# Reading an antibody interface with an MmcQ/YjbR protein

The starting design is an antibody Fv that sits against helices and neighboring loops of its target, an MmcQ/YjbR family DNA-binding protein from Actinomycetes.

Target: MDTLIQQQTAARAAELPGAELVHPFGPDADVYKVRGKVFMIQMLVKGEPLVVLKATPADSTTLRTGFAGISPGYHMNKKHWITLHPDCDLGQQLIEDLVTDSYLLVIEHSVPKSRWPVDPHTFGQQHQQDQQHQQDQ

Starting design: VH: QITLKESGPTLVKPTQTLTLTCTFSGFSPSESVFIDSWIRQPPGKALEWLALILVKDVSFNNPSLKSRLTVTKDTSKNQVVLTMTNMDPVDTATYYCARRRLSSYQVYWGQGTLVTVSS VL: DIQMTQSPSSLSTSVGDRVTITCRASQGIDDILAWYQQKPGKAPKLLIYEASNLQSGVASRFSGSGSGTDFTFTISSLQPEDVATYFCQQLANPLYTFGQGTKLEIK

The predicted pose of the binder on its target:
């Protein structure tokens, strides 16, 4: 049931400041939120474990065209959301970057600036490592 | 500082193969996934997208040039390579490499290299 | 392949004037369109993304609008430093085609 892709995306989400896991729809869906806004959904649909993430419209079209295992967002706005299927062969770095990018997009566009847990314009580039290094006390 | 450097011949004879290398520097070591592109601009004309490469096995070539183009990416060398066969005088242009992060529309451009195709 | 048709091909107007440039896509691209400024001998600079969003660090006199197939780029009050060629680009399909450009000059 837990595929590598759901394990990898959950592991990255757990590292993101202010990310919270909730279960509004029971055990078949894990919903990850930042400041109350959804940035990732892990779900089981007809026995298939899926991961739904936000992406820019240009990235959504490029990723769906380049990878058979990426499709439009399941029950989400197709322009801004993508679905990762369990047999997509993306590599760990790309999978992790997609999770971080979804989180940052949601912060920038859906979270009031006064409530930002991180600066979405600089965090995703390497500030996570720099902030962790600077804040380790 | 972030730089993109195009390298390769500036003069090519008709029918020869052009090989251009783009070398990236100044990106953080943990930044490893980018959308990389080759774009050209004939003198006084519009920009033309030649090829885009996301990962080693995922690339998109301009269909009008498809059989002539090969794009490869070597992350260990921080390089993207364009190979273009059967060069013709109409292929004379400034060739740019460009890099974009996922989730961003910010594009980093090389300074460009003029490639002249003549006898 | 999505073709981008840009007009006018050139434009000459006065400092302070409103400038309007249009692009038309051969098929629907929603709002997945960018506008660039290119000065001679330099790489293009992104001004507008997703048809209407101003890129960080870009002057507020630049704006864009449109969706579907018809798009408009506007300079509300032309400045001397705005002399350049302007391009639209579609990003709805991986071969991110460009318009042929509009050369903007001051009278």

Numbering runs sequentially along each chain, without an antibody scheme. Binder residues are marked heavy or light, and all others belong to the target.

Heavy Arg100 forms a salt bridge with Asp59, and light Asp31 forms another with Lys79. The light chain also covers the helical stretch from Pro57 to Thr65, while heavy Val58 rests on Gly66 and Phe67. All structures and outcomes here are computed rather than measured, with each swap judged by how a predictive model rates the interface.

## Mutant 1

Light Ile32, in CDR-L1, lies against Pro57 and Ala58. What happens with light I32W?

Prediction: The mutant ranks far worse than the start, and no reliable pose emerges. The indole may be too bulky to fit against this helix.

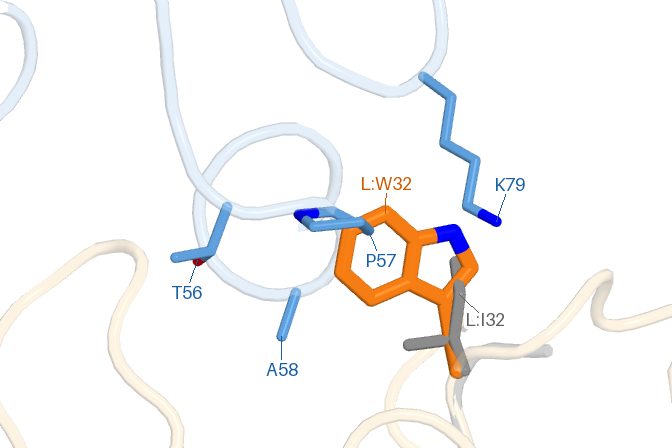
Light I32W is laid onto the earlier pose near Pro57 and Ala58, with the old side chain gray, the new one orange and target residues blue. Only one of the repeated predictions is pictured each time, with dashes for its possible hydrogen bonds; the text counts only contacts that most of the models share.

## Mutant 2

Heavy Ser32 grazes Gln93, heavy Val58 meets Gly66 and Phe67, heavy Ser103 touches Asp59 and Asp101, and light Leu91 skims Ala58 and Thr61. How do heavy S32L, V58Y and S103K fare with light L91I?

Prediction: The ranking hardly moves. Heavy Tyr58 hydrogen-bonds to the Gly66 backbone, heavy Lys103 reaches Leu104 and Leu105, and light Ile91 settles on Ala58. Added contacts need not improve a design.

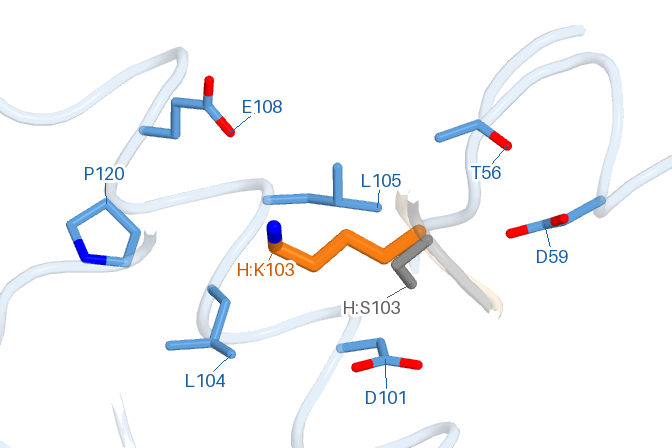
Heavy S103K is shown with Asp59, Asp101, Leu104 and Leu105.

## Mutant 3

Heavy Ile35, in CDR-H1, only brushes Asp59 and Thr62. Does moving its branch point with I35L matter?

Prediction: The calculation favors this mutant, which becomes the incumbent, the design that later swaps build on. Heavy Leu35 makes the same faint contacts, and heavy Tyr105 loses Ala58, so the contacts do not explain the gain.

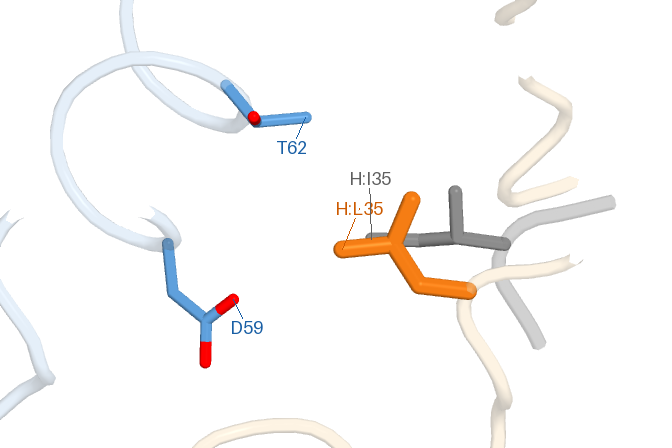
Heavy I35L appears beside Asp59 and Thr62.

## Mutant 4

Heavy Val58, in CDR-H2, leans on Gly66 and Phe67. What does the extra carbon of V58I do?

Prediction: The modelled interaction gets weaker, although isoleucine keeps both partners. Size alone is a poor explanation, since tyrosine is tolerated here among the swaps of mutant 2.

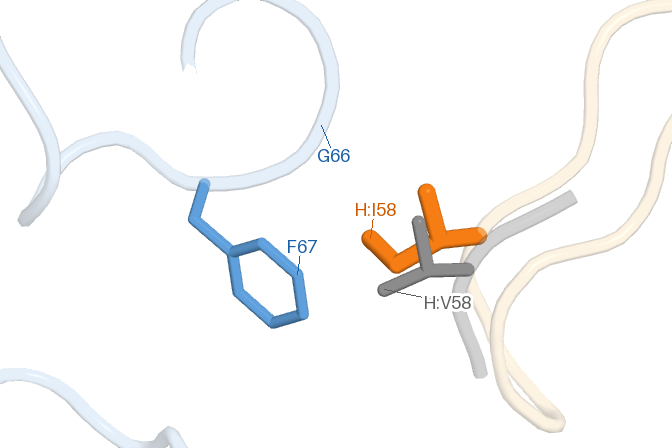
Heavy V58I is drawn with Gly66 and Phe67.

## Mutant 5

Heavy Ser32 skims Gln93 and Asp97, heavy Leu102 and heavy Ser103 engage Asp59, and light Pro94 meets Thr65. What follows from heavy S32G, L102A and S103A plus light P94E?

Prediction: This combination underperforms in silico. The pose shifts, and light Glu94 hydrogen-bonds to Thr65, but heavy Ala102 scarcely reaches Asp59 and heavy Ala103 loses the backbone hydrogen bond to it. A looser CDR-H3 may contribute, though no swap is isolated.

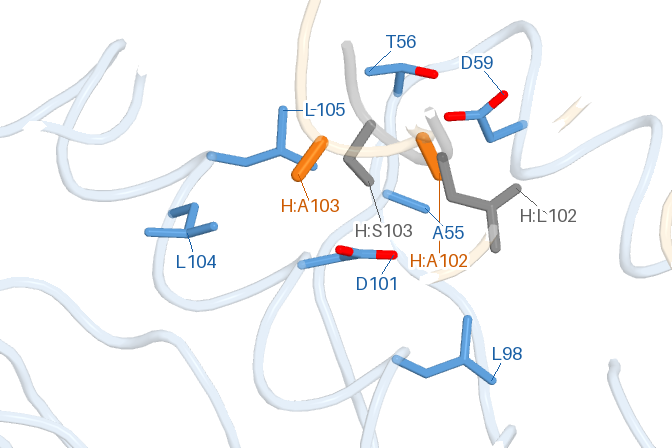
Heavy S103A and L102A are shown near Asp59, Asp101 and Leu104.

## Mutant 6

Heavy Pro29, in CDR-H1, has no lasting target contact. What comes of placing an aromatic ring there with P29F?

Prediction: Predicted affinity is essentially unchanged. Heavy Phe29 meets Gly124 and heavy Ser32 gains a hydrogen bond to Asp97, yet the incumbent stays.

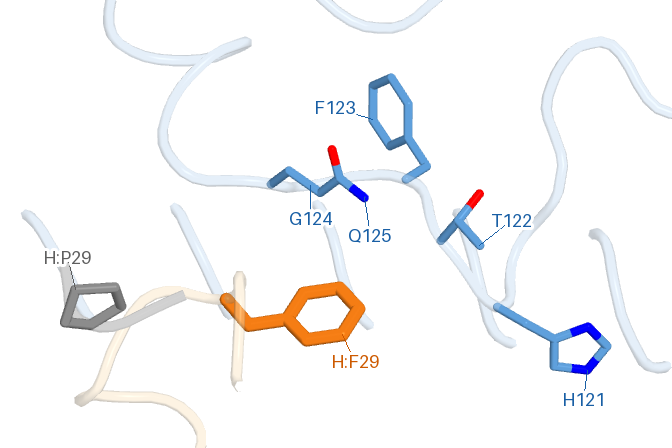
Heavy P29F appears near Thr122, Gly124 and Gln125, with the old binder laid onto the new pose.

## Mutant 7

Heavy Leu54, in CDR-H2, sits against Phe67. How does its isomer compare in L54I?

Prediction: The two rank about level. Isoleucine keeps the contact, and heavy Val55 joins it on Phe67, suggesting that either isomer suits this hydrophobic patch.

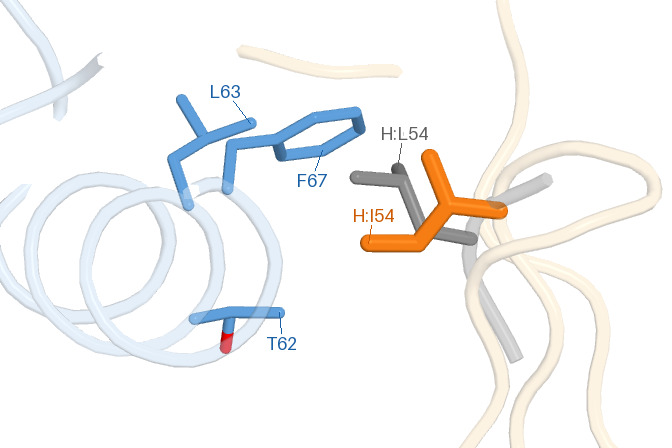
Heavy L54I is shown with Thr62, Leu63 and Phe67.

## Mutant 8

Heavy Gln106, in CDR-H3, makes no consistent contact. Does adding a positive charge with Q106R register?

Prediction: The calculation has no real preference. Arginine also finds no steady partner, which probably explains the indifference.

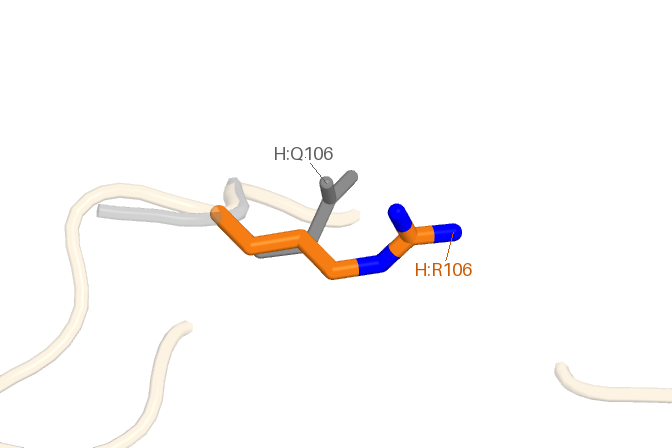
Heavy Q106R is shown with no target residue close enough to draw.

## Mutant 9

Heavy Ser104 grazes Asp59, heavy Tyr105 rests on Thr56, light Ile32 covers Pro57 and Ala58, and the light Ala92 backbone bonds to Thr61. What about heavy S104P and Y105S with light I32M and A92H?

Prediction: Predicted affinity decreases sharply, leaving no dependable pose to inspect. Proline could distort CDR-H3, or the light swaps could crowd the helix, but the cause is unresolved.

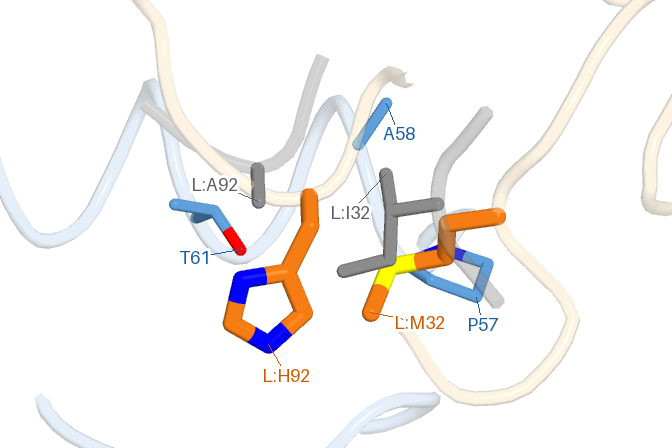
Light I32M and A92H appear with Pro57, Ala58 and Thr61.

## Mutant 10

Heavy Val33 touches Gln93, Leu94 and Asp97. Heavy Glu31 brushes Gly124, heavy Val55 brushes Phe67, and heavy Lys56 has no regular partner. Where do heavy E31D, V33R, V55G and K56D land?

Prediction: The mutant ranks worse. Heavy Arg33 gains a salt bridge to Asp101 and a hydrogen bond to the Phe123 backbone but leaves Gln93 and Leu94, while heavy Gly55 loses touch with Phe67. Lost nonpolar contact may outweigh the new bonds.

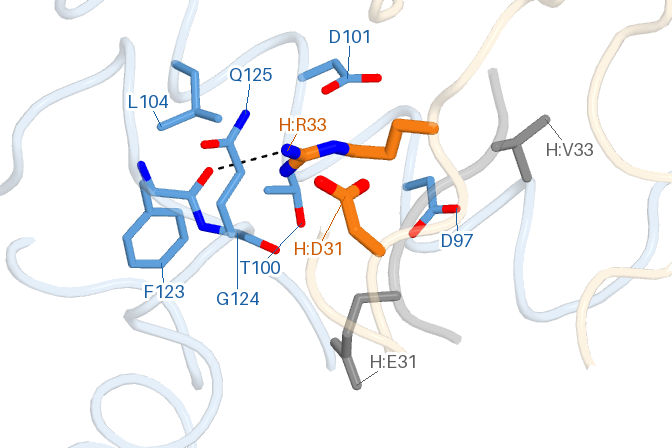
Heavy V33R and E31D are drawn with Asp97, Asp101, Phe123 and Gly124.

## Mutant 11

Heavy Ser103, in CDR-H3, contacts Asp101 and Leu105 while its backbone bonds to Asp59. What if S103G removes the side chain?

Prediction: The modelled interaction holds steady. Glycine keeps only the backbone hydrogen bond, so the serine side chain seems to add little.

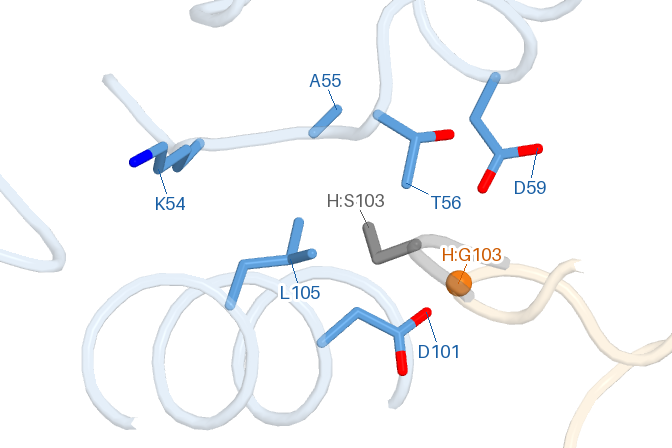
Heavy S103G is shown near Asp59, Asp101 and Leu105.

## Mutant 12

Heavy Arg100, heavy Leu102 and heavy Ser103 converge on Asp59, while heavy Glu31 skims Gly124. How do heavy E31D, R100K, L102D and S103R perform?

Prediction: The set is disfavored by the calculation. In a shifted pose, heavy Lys100 retains the Asp59 salt bridge and heavy Arg103 pairs with Asp101. However, heavy Asp102 also lies close to Asp101, and repulsion is one plausible cost.

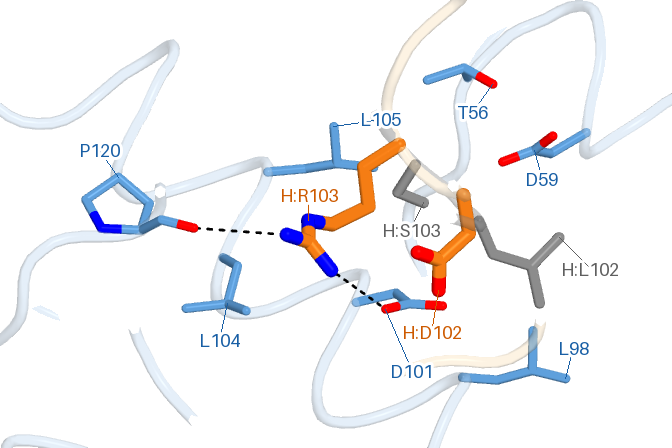
Heavy S103R and L102D appear with Asp59, Asp101 and Pro120.

## Mutant 13

Heavy Ser28 grazes Gly124 and Gln126, heavy Leu52 grazes Thr62, heavy Leu54 meets Phe67, and light Glu50 meets Pro57. What do heavy S28Q, L52F and L54I do alongside light E50D?

Prediction: The modelled interaction gets much weaker. Heavy Phe52 presses on Thr62, heavy Phe60 loses Thr62 and Gly66, and heavy Leu102 loses Asp59. The shorter light Asp50 hardly reaches Pro57. Crowding around Thr62 is possible, but unproven.

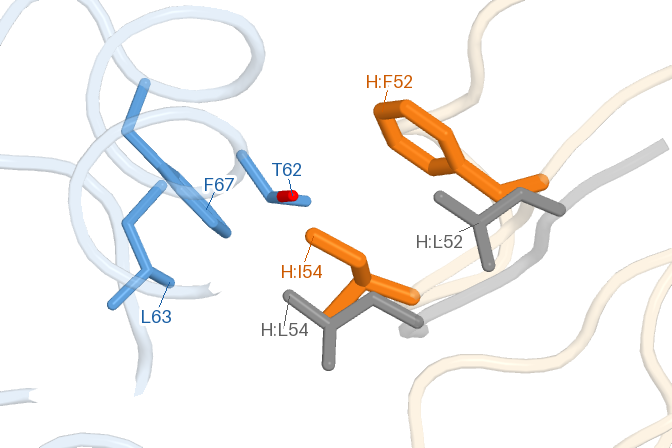
Heavy L54I and L52F are shown with Thr62, Leu63 and Phe67.

## Mutant 14

Heavy Tyr105, in CDR-H3, lies on Thr56. Does a larger ring, through Y105W, change things?

Prediction: It roughly ties with the incumbent. Tryptophan holds no stable contact, and light Glu50 leaves Pro57, so both lost contacts look dispensable.

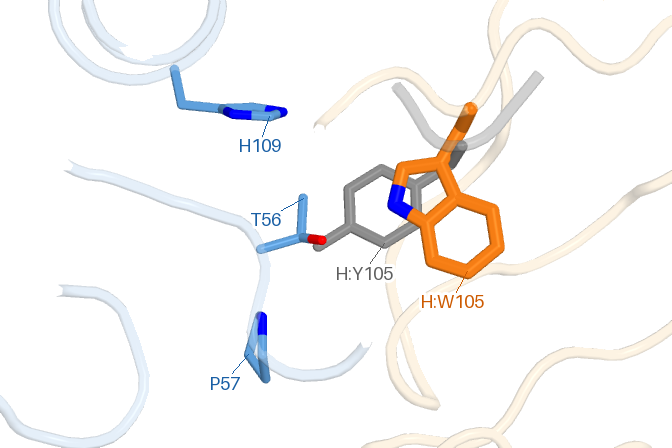
Heavy Y105W is drawn with Thr56, Pro57 and His109.

## Mutant 15

Heavy Leu102 rests against Asp59 and heavy Leu54 against Phe67, while heavy Pro29 and heavy Gln106 lack steady partners. What happens when heavy P29F, L54I, L102R and Q106R come together?

Prediction: Predicted affinity increases, and all four swaps enter the incumbent. Heavy Arg102 keeps the Asp59 contact and adds a salt bridge to Asp101, while heavy Phe29 spreads over Thr122, Gly124 and Gln125. A positive charge plausibly suits this acidic patch, consistent with the poorer mutants carrying alanine or aspartate at heavy 102. The other three swaps are neutral singly, but L102R is never tested alone, so cooperation remains possible.

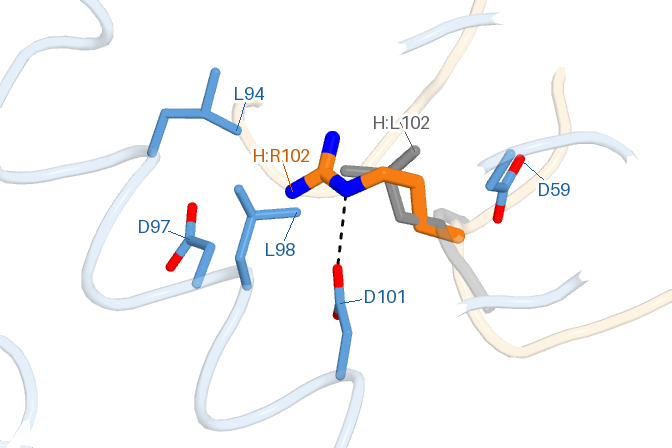
Heavy L102R appears among Asp59, Asp97 and Asp101.

## Mutant 16

Heavy Phe60 covers Thr62, Thr65 and Gly66, and heavy Ser103 touches Asp101. Light Ile32 meets Pro57, Ala58 and Lys79, and light Tyr96 hydrogen-bonds to Thr62. How do heavy F60N and S103T fare with light I32L and Y96L?

Prediction: The mutant outperforms the incumbent in silico and replaces it. Heavy Asn60 hydrogen-bonds to the Thr62 backbone, and heavy Thr103 reaches Leu105. Light Leu32 keeps only Pro57, and the light chain loses its hydrogen bonds to Thr61 and Thr62. The heavy chain's gains may outweigh these losses, though no single swap can be credited.

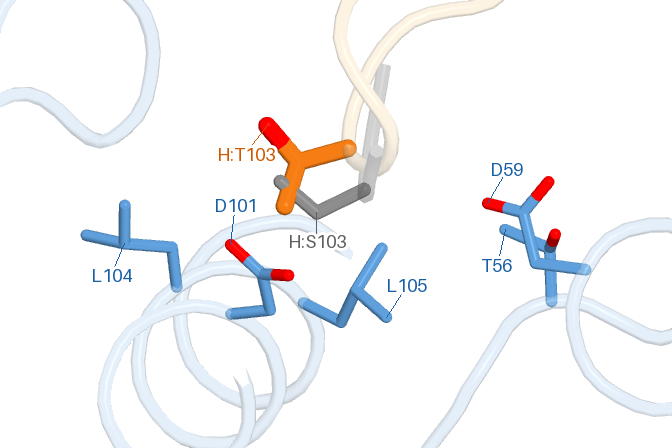
Heavy S103T is shown with Asp59, Asp101 and Leu105.

## What this target asks of a binder

Mutant 16 is the overall best, ranking far better than the start with a confidently predicted interface. It carries heavy P29F, I35L, L54I, F60N, L102R, S103T and Q106R, plus light I32L and Y96L.

Final design: VH: QITLKESGPTLVKPTQTLTLTCTFSGFSFSESVFLDSWIRQPPGKALEWLALIIVKDVSNNNPSLKSRLTVTKDTSKNQVVLTMTNMDPVDTATYYCARRRRTSYRVYWGQGTLVTVSS VL: DIQMTQSPSSLSTSVGDRVTITCRASQGIDDLLAWYQQKPGKAPKLLIYEASNLQSGVASRFSGSGSGTDFTFTISSLQPEDVATYFCQQLANPLLTFGQGTKLEIK

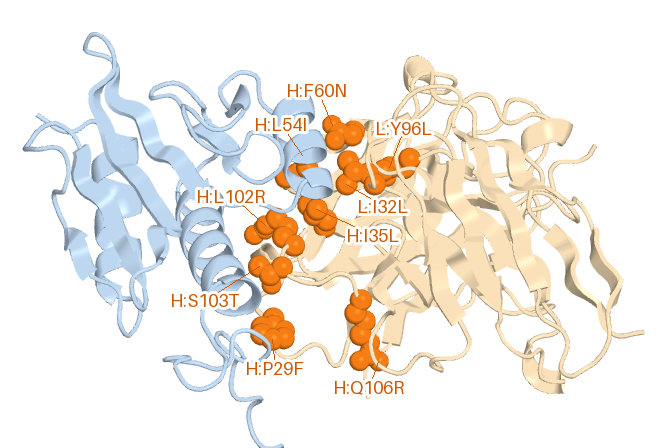
The final complex shows the target in pale blue and the binder in pale orange, with side chains that differ from the start as orange spheres.

The predictions favor a positively charged CDR-H3 facing the target's aspartates. Heavy Arg100 pairs with Asp59, and heavy Arg102 with Asp97 and Asp101. The charges reverse at Lys79, which pairs with light Asp30 and light Asp31.

Around these salt bridges, the calculation favors moderately sized aliphatic side chains: valine at heavy 58 and leucine or isoleucine at heavy 54 against Phe67, and leucine or isoleucine at light 32 against Pro57. Leucine is preferred at heavy 35, for reasons the contacts leave open. Heavy Phe29 on the loop around Gly124, heavy Asn60 at Thr62 and heavy Thr103 at Leu105 are favored as parts of combinations.

The predictions argue against tryptophan at light 32 and isoleucine at heavy 58. More tentatively, because the swaps come in groups, they disfavor an acid or alanine at heavy 102, a bulky ring at heavy 52, and trading the packing of heavy Val33 for a salt bridge.